# Questions on a Minibinder for Formiminotransferase-Cyclodeaminase

Our target is formiminotransferase-cyclodeaminase from Lactobacillales, or possibly one domain of it. Our binder is a small helical protein of 71 residues.

Target sequence: MSVEMELESLIKAVASKAPAPGGGAVSCVTGSFACALASMAAKVTLDRTDFSKDANTAANLSDLAHQMDRDSDSFLHFAREDEKVSARLFAAYKQKASSEDEKQARSEQIQVTLIQATHLPLQVIALVVDDLALLENVARLVKPSILADVEVARDHLLTAFKGSNHNVENNLALIKDQASAQFLAKKQSALLDRIEKLDQALLKAIEKRKRQ

Starting binder: MTAREKFAELLKKYGYNDFDEPDDQDPLFDDFVRFAKHNGEDFGEDGEVDSDEDAELFEAYFVSFMRNILG

Modelled complex:
Amino acid sequence: MSVEMELESLIKAVASKAPAPGGGAVSCVTGSFACALASMAAKVTLDRTDFSKDANTAANLSDLAHQMDRDSDSFLHFAREDEKVSARLFAAYKQKASSEDEKQARSEQIQVTLIQATHLPLQVIALVVDDLALLENVARLVKPSILADVEVARDHLLTAFKGSNHNVENNLALIKDQASAQFLAKKQSALLDRIEKLDQALLKAIEKRKRQ
Amino acid sequence: MTAREKFAELLKKYGYNDFDEPDDQDPLFDDFVRFAKHNGEDFGEDGEVDSDEDAELFEAYFVSFMRNILG
């Protein structure tokens, strides 16, 4: 089976009426592509630059490439976990309940599972935060000729963030325990603040590198 | 028909056969209503889904809910 057939099958599955794969999984795959582009930018710079007098920069680029490869894999792991969490949530809704005690237990299990389901896109956003910081370092060290791929990686990280954030918002709307909802919303707000600051720093690093 | 009746109709249309009784549907329908309201449309229990236009909108939110929360 060719790579084109595997990718086409995924896209057709996303475009279908089936519930999965959906926007959460797509957002994770988008983040994986961002990390792959960042890794490529670091590797191309390593191949095309004489670092014989700057072993420290070469080591940093190598470490960045490895970290980006690991994070690319982590985004794919989150895509698979998204499917598992969705299945657990659906199973919670399918529980049969006839007595009031059984209905209460079902309601509580749905809520526990919704809270768990909200943690997953928050983990994806937390990974975007880490990768924006790493991408700033990539931007400072890569050849200016490859900066276009760093800019594309930035765009994909922000898209992965935005898509995952919609999932956080939708799940928060269903969480009934106010303390739990407020705790998760506070985590979300802190991550959003960090993304804004890290993206501003990344843009400055890209702009600075273009002038060199 | 009512929003609840339309929801039950769509569960059958899309093959979600584990929700045969109204009590089996209650938490899913309640969370669907909360999801739809969060995303700009209030389908409350007293709402009617009678026109073709209303039915198409309701179905779009149903599909969105099933994909975004349960998919």

The target's site has a hydrophobic center of Leu89, Phe90 and Tyr93. Around it lie a basic patch (Lys94, Lys96, Lys103, Arg106), a helical stretch from Glu169 to Leu174, and a loop around Ala18 with accessible backbone.

Every structure and binding outcome here comes from computational prediction, not from measurement. We compare each mutant with the baseline, the best design so far.

## 1. Pro27Lys + Arg67Glu

Binder Pro27, in helix 2, rests against target Tyr93, Arg106 and Ile110. Binder Arg67, in helix 3, touches target Pro19 and hydrogen-bonds to the backbone of Val14, Ser16, Ala18 and Pro21. With both mutations, would the binder hold on more firmly?

Result: No, far less firmly, the prediction says, and the baseline stays. Lys27 keeps only Ile110 and sits near the like charge of target Lys176, while Glu67 loses the backbone bonds. Both may hurt: like charges repel, and glutamate cannot donate hydrogen bonds to carbonyls.

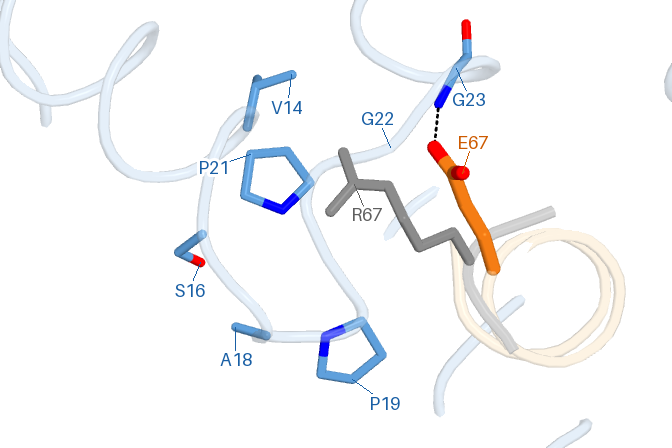
Arg67Glu, with the old side chain gray, the new one orange, and target residues including Val14, Ser16, Ala18 and Pro21 blue. Here and below, any dashes link polar atoms that lie close in one sampled model; the description keeps to bonds found in a majority of the models.

## 2. Asp18Glu + Arg67Lys

Binder Asp18, in a loop, forms a salt bridge with target Lys94 and a backbone hydrogen bond to Lys96. Binder Arg67 holds the target's Ala18 loop. True or false: these mutations make a weaker binder.

Result: False, it is predicted to be stronger, and both mutations enter the baseline. Each keeps its charge and its partners, so the contacts do not explain the gain.

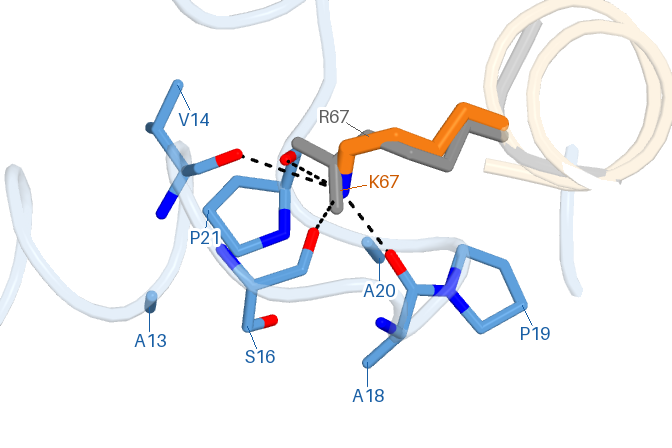
Arg67Lys beside target Val14, Ser16, Ala18, Pro19 and Pro21.

## 3. Asp23Glu + Ala55Pro

Binder Asp23, in helix 2, pairs with target Lys103 and bonds through its backbone to Arg106. Binder Ala55, in helix 3, has no stable target partner. Which direction does binding move?

Result: Downward in the prediction, so neither mutation is kept. Glu23 preserves its contacts, and binder Asp24 even gains a salt bridge to target Arg106. The likelier culprit is proline, which tends to disrupt helices.

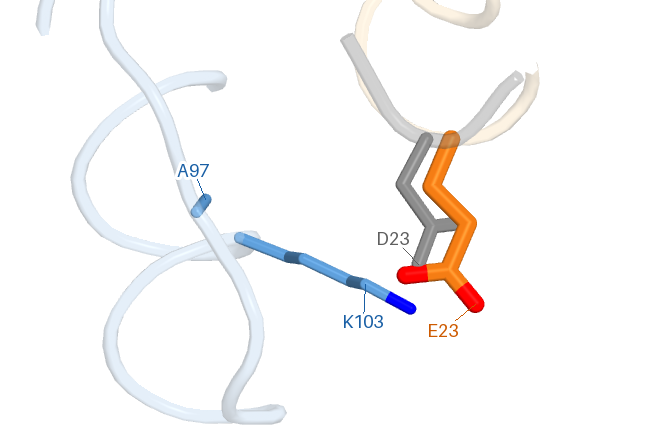
Asp23Glu beside target Ala97 and Lys103.

## 4. Tyr16Phe + Glu59Val

Binder Tyr16, in a loop, lies against target Phe90, and binder Glu59, in helix 3, grazes target Lys17. Excuse the basic question, but what do these mutations do to affinity?

Result: They sharply reduce predicted affinity, and the baseline stands. Phe16 still meets Phe90, and Val59 has no lasting contact. Binder Lys67 loses target Ala18, Pro19 and Pro21, so the damage may be indirect.

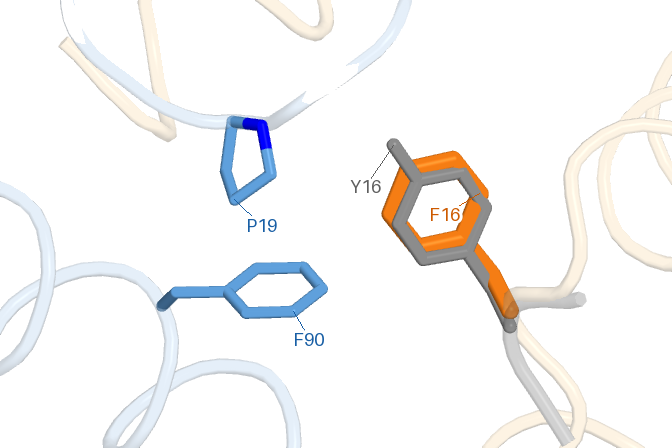
Tyr16Phe beside target Pro19 and Phe90.

## 5. His38Lys + Asn68Leu

Binder His38, in helix 2, leans on target Ala173. Binder Asn68, in helix 3, only brushes target Asn167 and Asn170. Would this mutant grip more firmly?

Result: No, its computed grip is far weaker, and it is dropped. Lys38 adds a salt bridge to target Glu169, and Leu68 settles against Asn170. However, binder Glu18 loses its salt bridge, Lys67 its bond to target Pro21, and Ile69 its contact with target Leu174. These losses may outweigh the local gains.

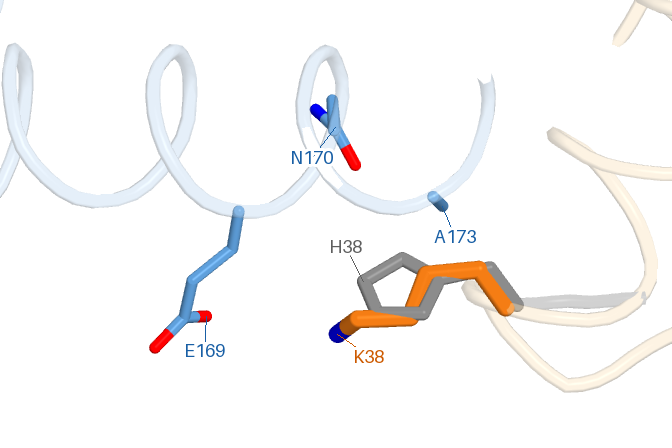
His38Lys beside target Glu169, Asn170 and Ala173.

## 6. Phe19Met + Pro27Gly

Binder Phe19, in a loop, nestles among target Phe90, Tyr93 and Lys94. Binder Pro27 meets target Tyr93, Arg106 and Ile110. True or false: this pair weakens binding.

Result: True, modelled binding weakens, and we keep the baseline. Met19 loses Tyr93, and Gly27 scarcely reaches its partners. Trading rigid rings for flexible residues probably costs more than is recovered elsewhere, including a new salt bridge from binder Asp26 to target Lys103.

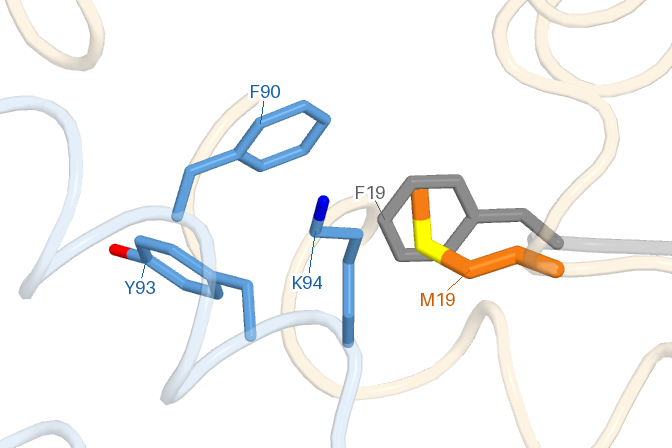
Phe19Met beside target Phe90, Tyr93 and Lys94.

## 7. Tyr16Phe + Glu59Asn

Again, binder Tyr16 touches target Phe90, and binder Glu59 skims target Lys17. Which way does binding move when position 59 takes asparagine?

Result: Downward, as computed, and the baseline stays. Phe16 keeps Phe90, while Asn59 finds no partner. The fall is smaller than in mutant 4, suggesting that valine suits this position less than asparagine. The remaining cost could reflect the missing tyrosine hydroxyl or the missing charge.

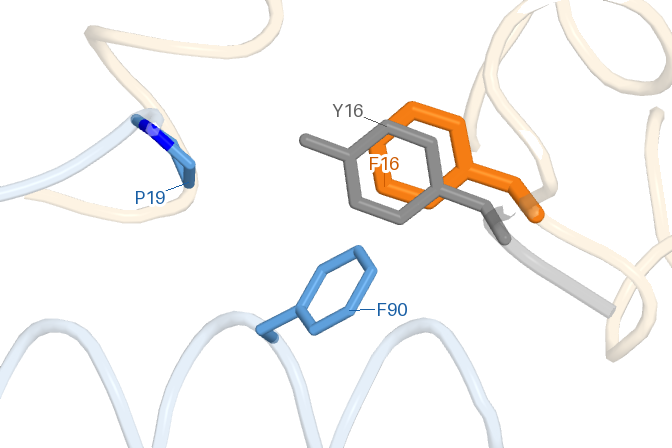
Tyr16Phe with target Pro19 and Phe90.

## 8. Tyr16Phe + Lys67Met

Binder Tyr16 sits on target Phe90, while binder Lys67 hydrogen-bonds to the backbone of the target's Ala18 loop. What do these mutations do to affinity?

Result: They reduce expected affinity and are discarded. Phe16 keeps its contact, but Met67 lets go of the target, and binder Glu18 loses its salt bridge. Methionine has roughly lysine's length without its ammonium group, which probably explains the released loop, though Tyr16Phe may share the blame for the outcome.

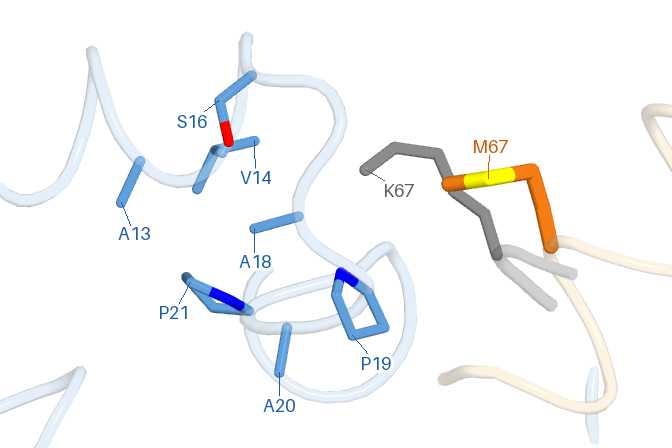
Lys67Met beside target Val14, Ser16, Ala18, Pro19 and Pro21.

## 9. Asp23Glu + Leu70Gly

Binder Asp23 engages target Lys103 and Arg106. Leu70, in the binder's tail, covers target Leu89, Phe90 and Tyr93. With these mutations, would the binder hold on more firmly?

Result: Yes, more firmly by prediction, and both join the baseline. Glu23 keeps its partners, while Gly70 makes only glancing contact. Binder Asp24 gains bonds to target Arg106 and the Ala97 backbone, and binder Asn68 bonds to target Asn171. Binder Tyr14 loses target Lys17, Glu18 its salt bridge, and Lys67 its bond to target Pro21. Glycine may let the end of the binder settle better, but neither mutation is tested alone.

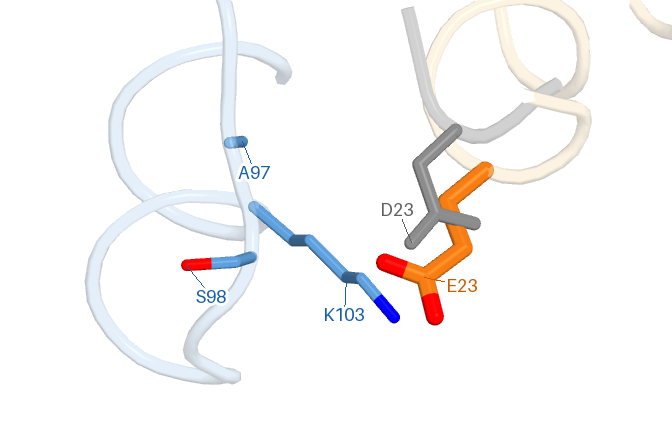
Asp23Glu beside target Ala97, Ser98 and Lys103.

## 10. Tyr14Asn + Arg34Lys

Binder Tyr14, in helix 1, now has no stable target contact. Binder Arg34, in helix 2, bonds to the backbone of target Ala173 and touches Leu174. True or false: this mutant binds more weakly.

Result: True, predicted binding is weaker, and the baseline holds. Asn14 makes no contact. Lys34 keeps Leu174 but loses the hydrogen bond, perhaps because lysine is shorter. Binder Glu18 regains its salt bridge, while the backbone bond between binder Ile69 and target Phe90 disappears.

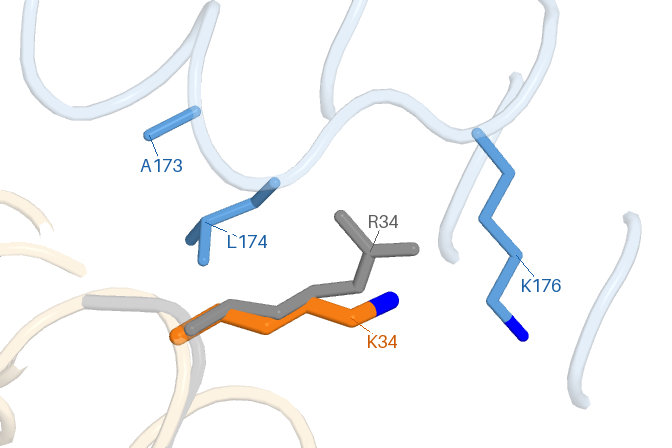
Arg34Lys beside target Ala173, Leu174 and Lys176.

## 11. Asp26Glu + Asn68Leu

Binder Asp26, in helix 2, has no regular partner, whereas binder Asn68 now hydrogen-bonds to target Asn171. Which direction does binding move?

Result: Nowhere; computed binding stays flat, and the baseline remains. Glu26 stays free, and Leu68 trades the hydrogen bond for packing against target Asn170, plausibly an even exchange. Binder Asp24 loses target Ala97, and binder His38 loses target Glu169, without evident cost.

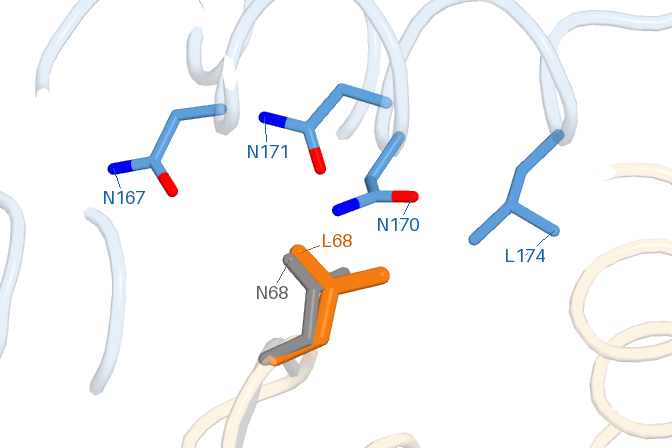
Asn68Leu beside target Asn167, Asn170, Asn171 and Leu174.

## 12. Tyr14Asn + Asn68Leu

Binder Tyr14 lacks a lasting contact, and binder Asn68 bonds to target Asn171. A basic question again: what happens to affinity?

Result: Predicted affinity is about the same, so neither mutation is adopted. Asn14 stays unengaged, and Leu68 again meets target Asn170. Tyr14Asn thus looks tolerable, which points toward Arg34Lys as the trouble in mutant 10.

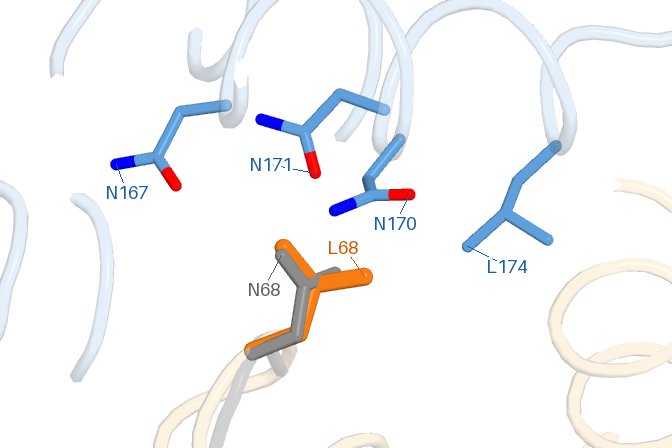
Asn68Leu with target Asn167, Asn170, Asn171 and Leu174.

## 13. Glu56Asp + Asn68Leu

Binder Glu56, in helix 3, does not engage the target, while binder Asn68 has its bond to target Asn171. Would mutating both give a firmer hold?

Result: No, the modelled hold is about as firm as before, and the baseline stays. Asp56 finds no partner, and Leu68 rests on target Asn170. Shortening an acid outside the interface seems to matter little.

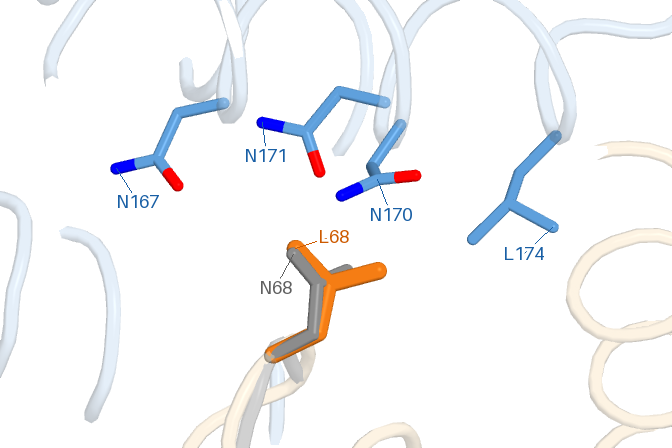
Asn68Leu near target Asn167, Asn170, Asn171 and Leu174.

## 14. Tyr14Asn + Gly44Lys

Neither binder Tyr14 nor Gly44, in a binder loop, touches the target consistently. True or false: replacing them weakens binding.

Result: True, it weakens in the prediction, and the mutant is set aside. Asn14 grazes target Lys17, and Lys44 stays free. Binder Glu18 and Glu59 gain salt bridges to target Lys94 and Lys17, respectively, yet binder Ile69 loses its backbone bond to target Phe90. Since Tyr14Asn is tolerated in mutant 12, the binder's loop may need a bend that glycine allows.

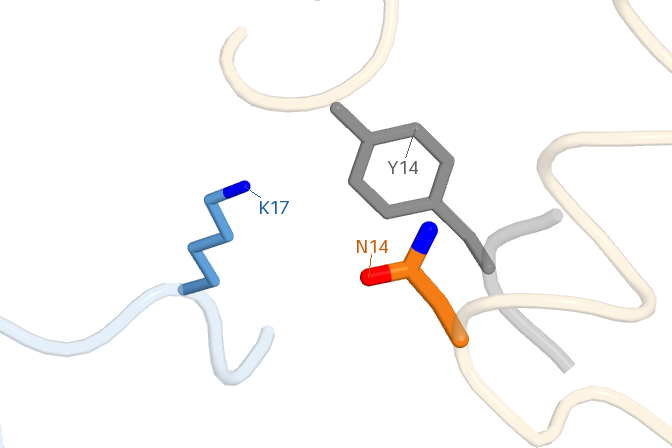
Tyr14Asn beside target Lys17.

## 15. Asp30Glu + Asn68Leu

Binder Asp30, in helix 2, has no stable partner, and binder Asn68 bonds to target Asn171. Which way does binding go?

Result: Neither way; expected binding is level, and the baseline is unchanged. Glu30 reaches target Lys176 to form a salt bridge, and Leu68 touches target Asn170. The bridge may earn little because water competes for both charges.

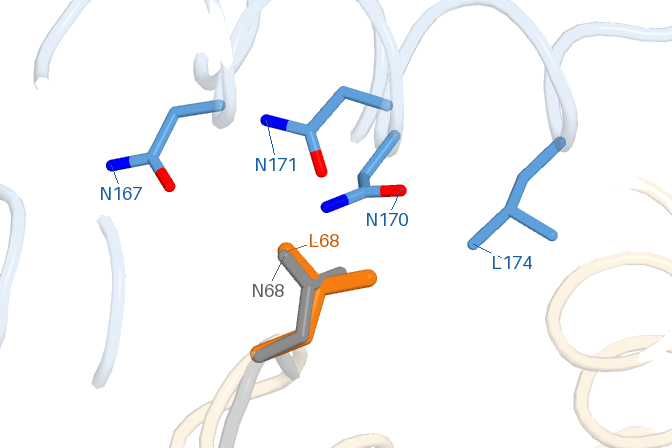
Asn68Leu among target Asn167, Asn170, Asn171 and Leu174.

## 16. Ser64Ala + Asn68Leu

Binder Ser64 makes no lasting target contact and sits a helical turn from Asn68, the partner of target Asn171. What, simply put, does this pair do to affinity?

Result: It leaves predicted affinity essentially alone, and we retain the baseline. Ala64 stays unengaged, and Leu68 lies against target Asn170. The repeated ties suggest that, on this baseline, position 68 accepts either a hydrogen bond or nonpolar packing.

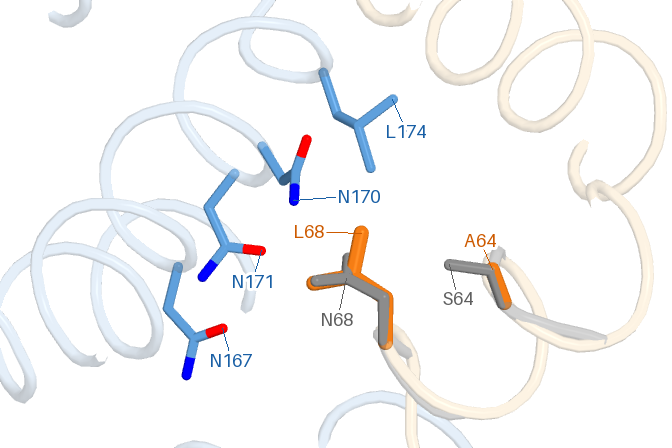
Asn68Leu and Ser64Ala with target Asn167, Asn170, Asn171 and Leu174.

## What does this target want?

The best design is mutant 9, carrying Asp18Glu + Asp23Glu + Arg67Lys + Leu70Gly. It is predicted to bind far better than the start, with a confidently modelled interface.

Final binder: MTAREKFAELLKKYGYNEFDEPEDQDPLFDDFVRFAKHNGEDFGEDGEVDSDEDAELFEAYFVSFMKNIGG

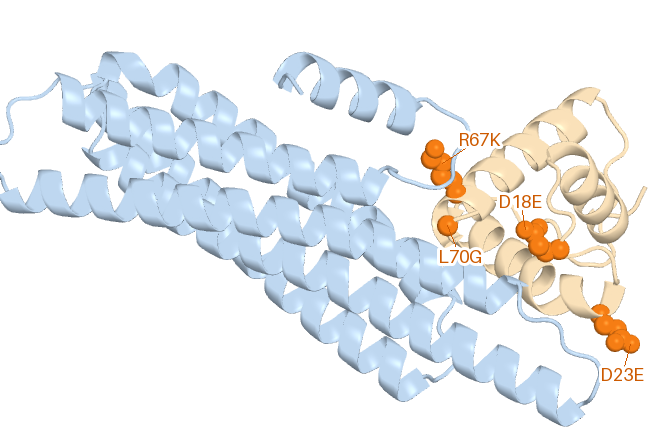
The whole final complex, with the target pale blue, the binder pale orange, and side chains that differ from the start as orange spheres.

The predictions favor aromatic and hydrophobic cover for target Leu89, Phe90 and Tyr93, supplied by binder Tyr16, Phe19, Leu28, Met66 and Ile69, with glycine following at 70. At the basic patch they favor acids at binder positions 18, 23 and 24, alongside a rigid Pro27.

They also favor hydrogen-bond donors facing the target's backbone: binder Lys67 for target Ser16 and Ala18, and binder Arg34 for target Ala173. Binder Asp31, Phe35, His38, Asn39 and Asn68 complete the contact along the target's Glu169 to Leu174 stretch.

Because the mutations come in pairs, the cautions are inferences. The predictions argue against an acidic or nonpolar residue at binder position 67, proline within helix 3, and the tested replacements of binder Tyr16, Phe19, Pro27, Arg34, His38, Gly44 and Glu59. Overall, they favor preserving close packing and backbone hydrogen bonds over adding another salt bridge.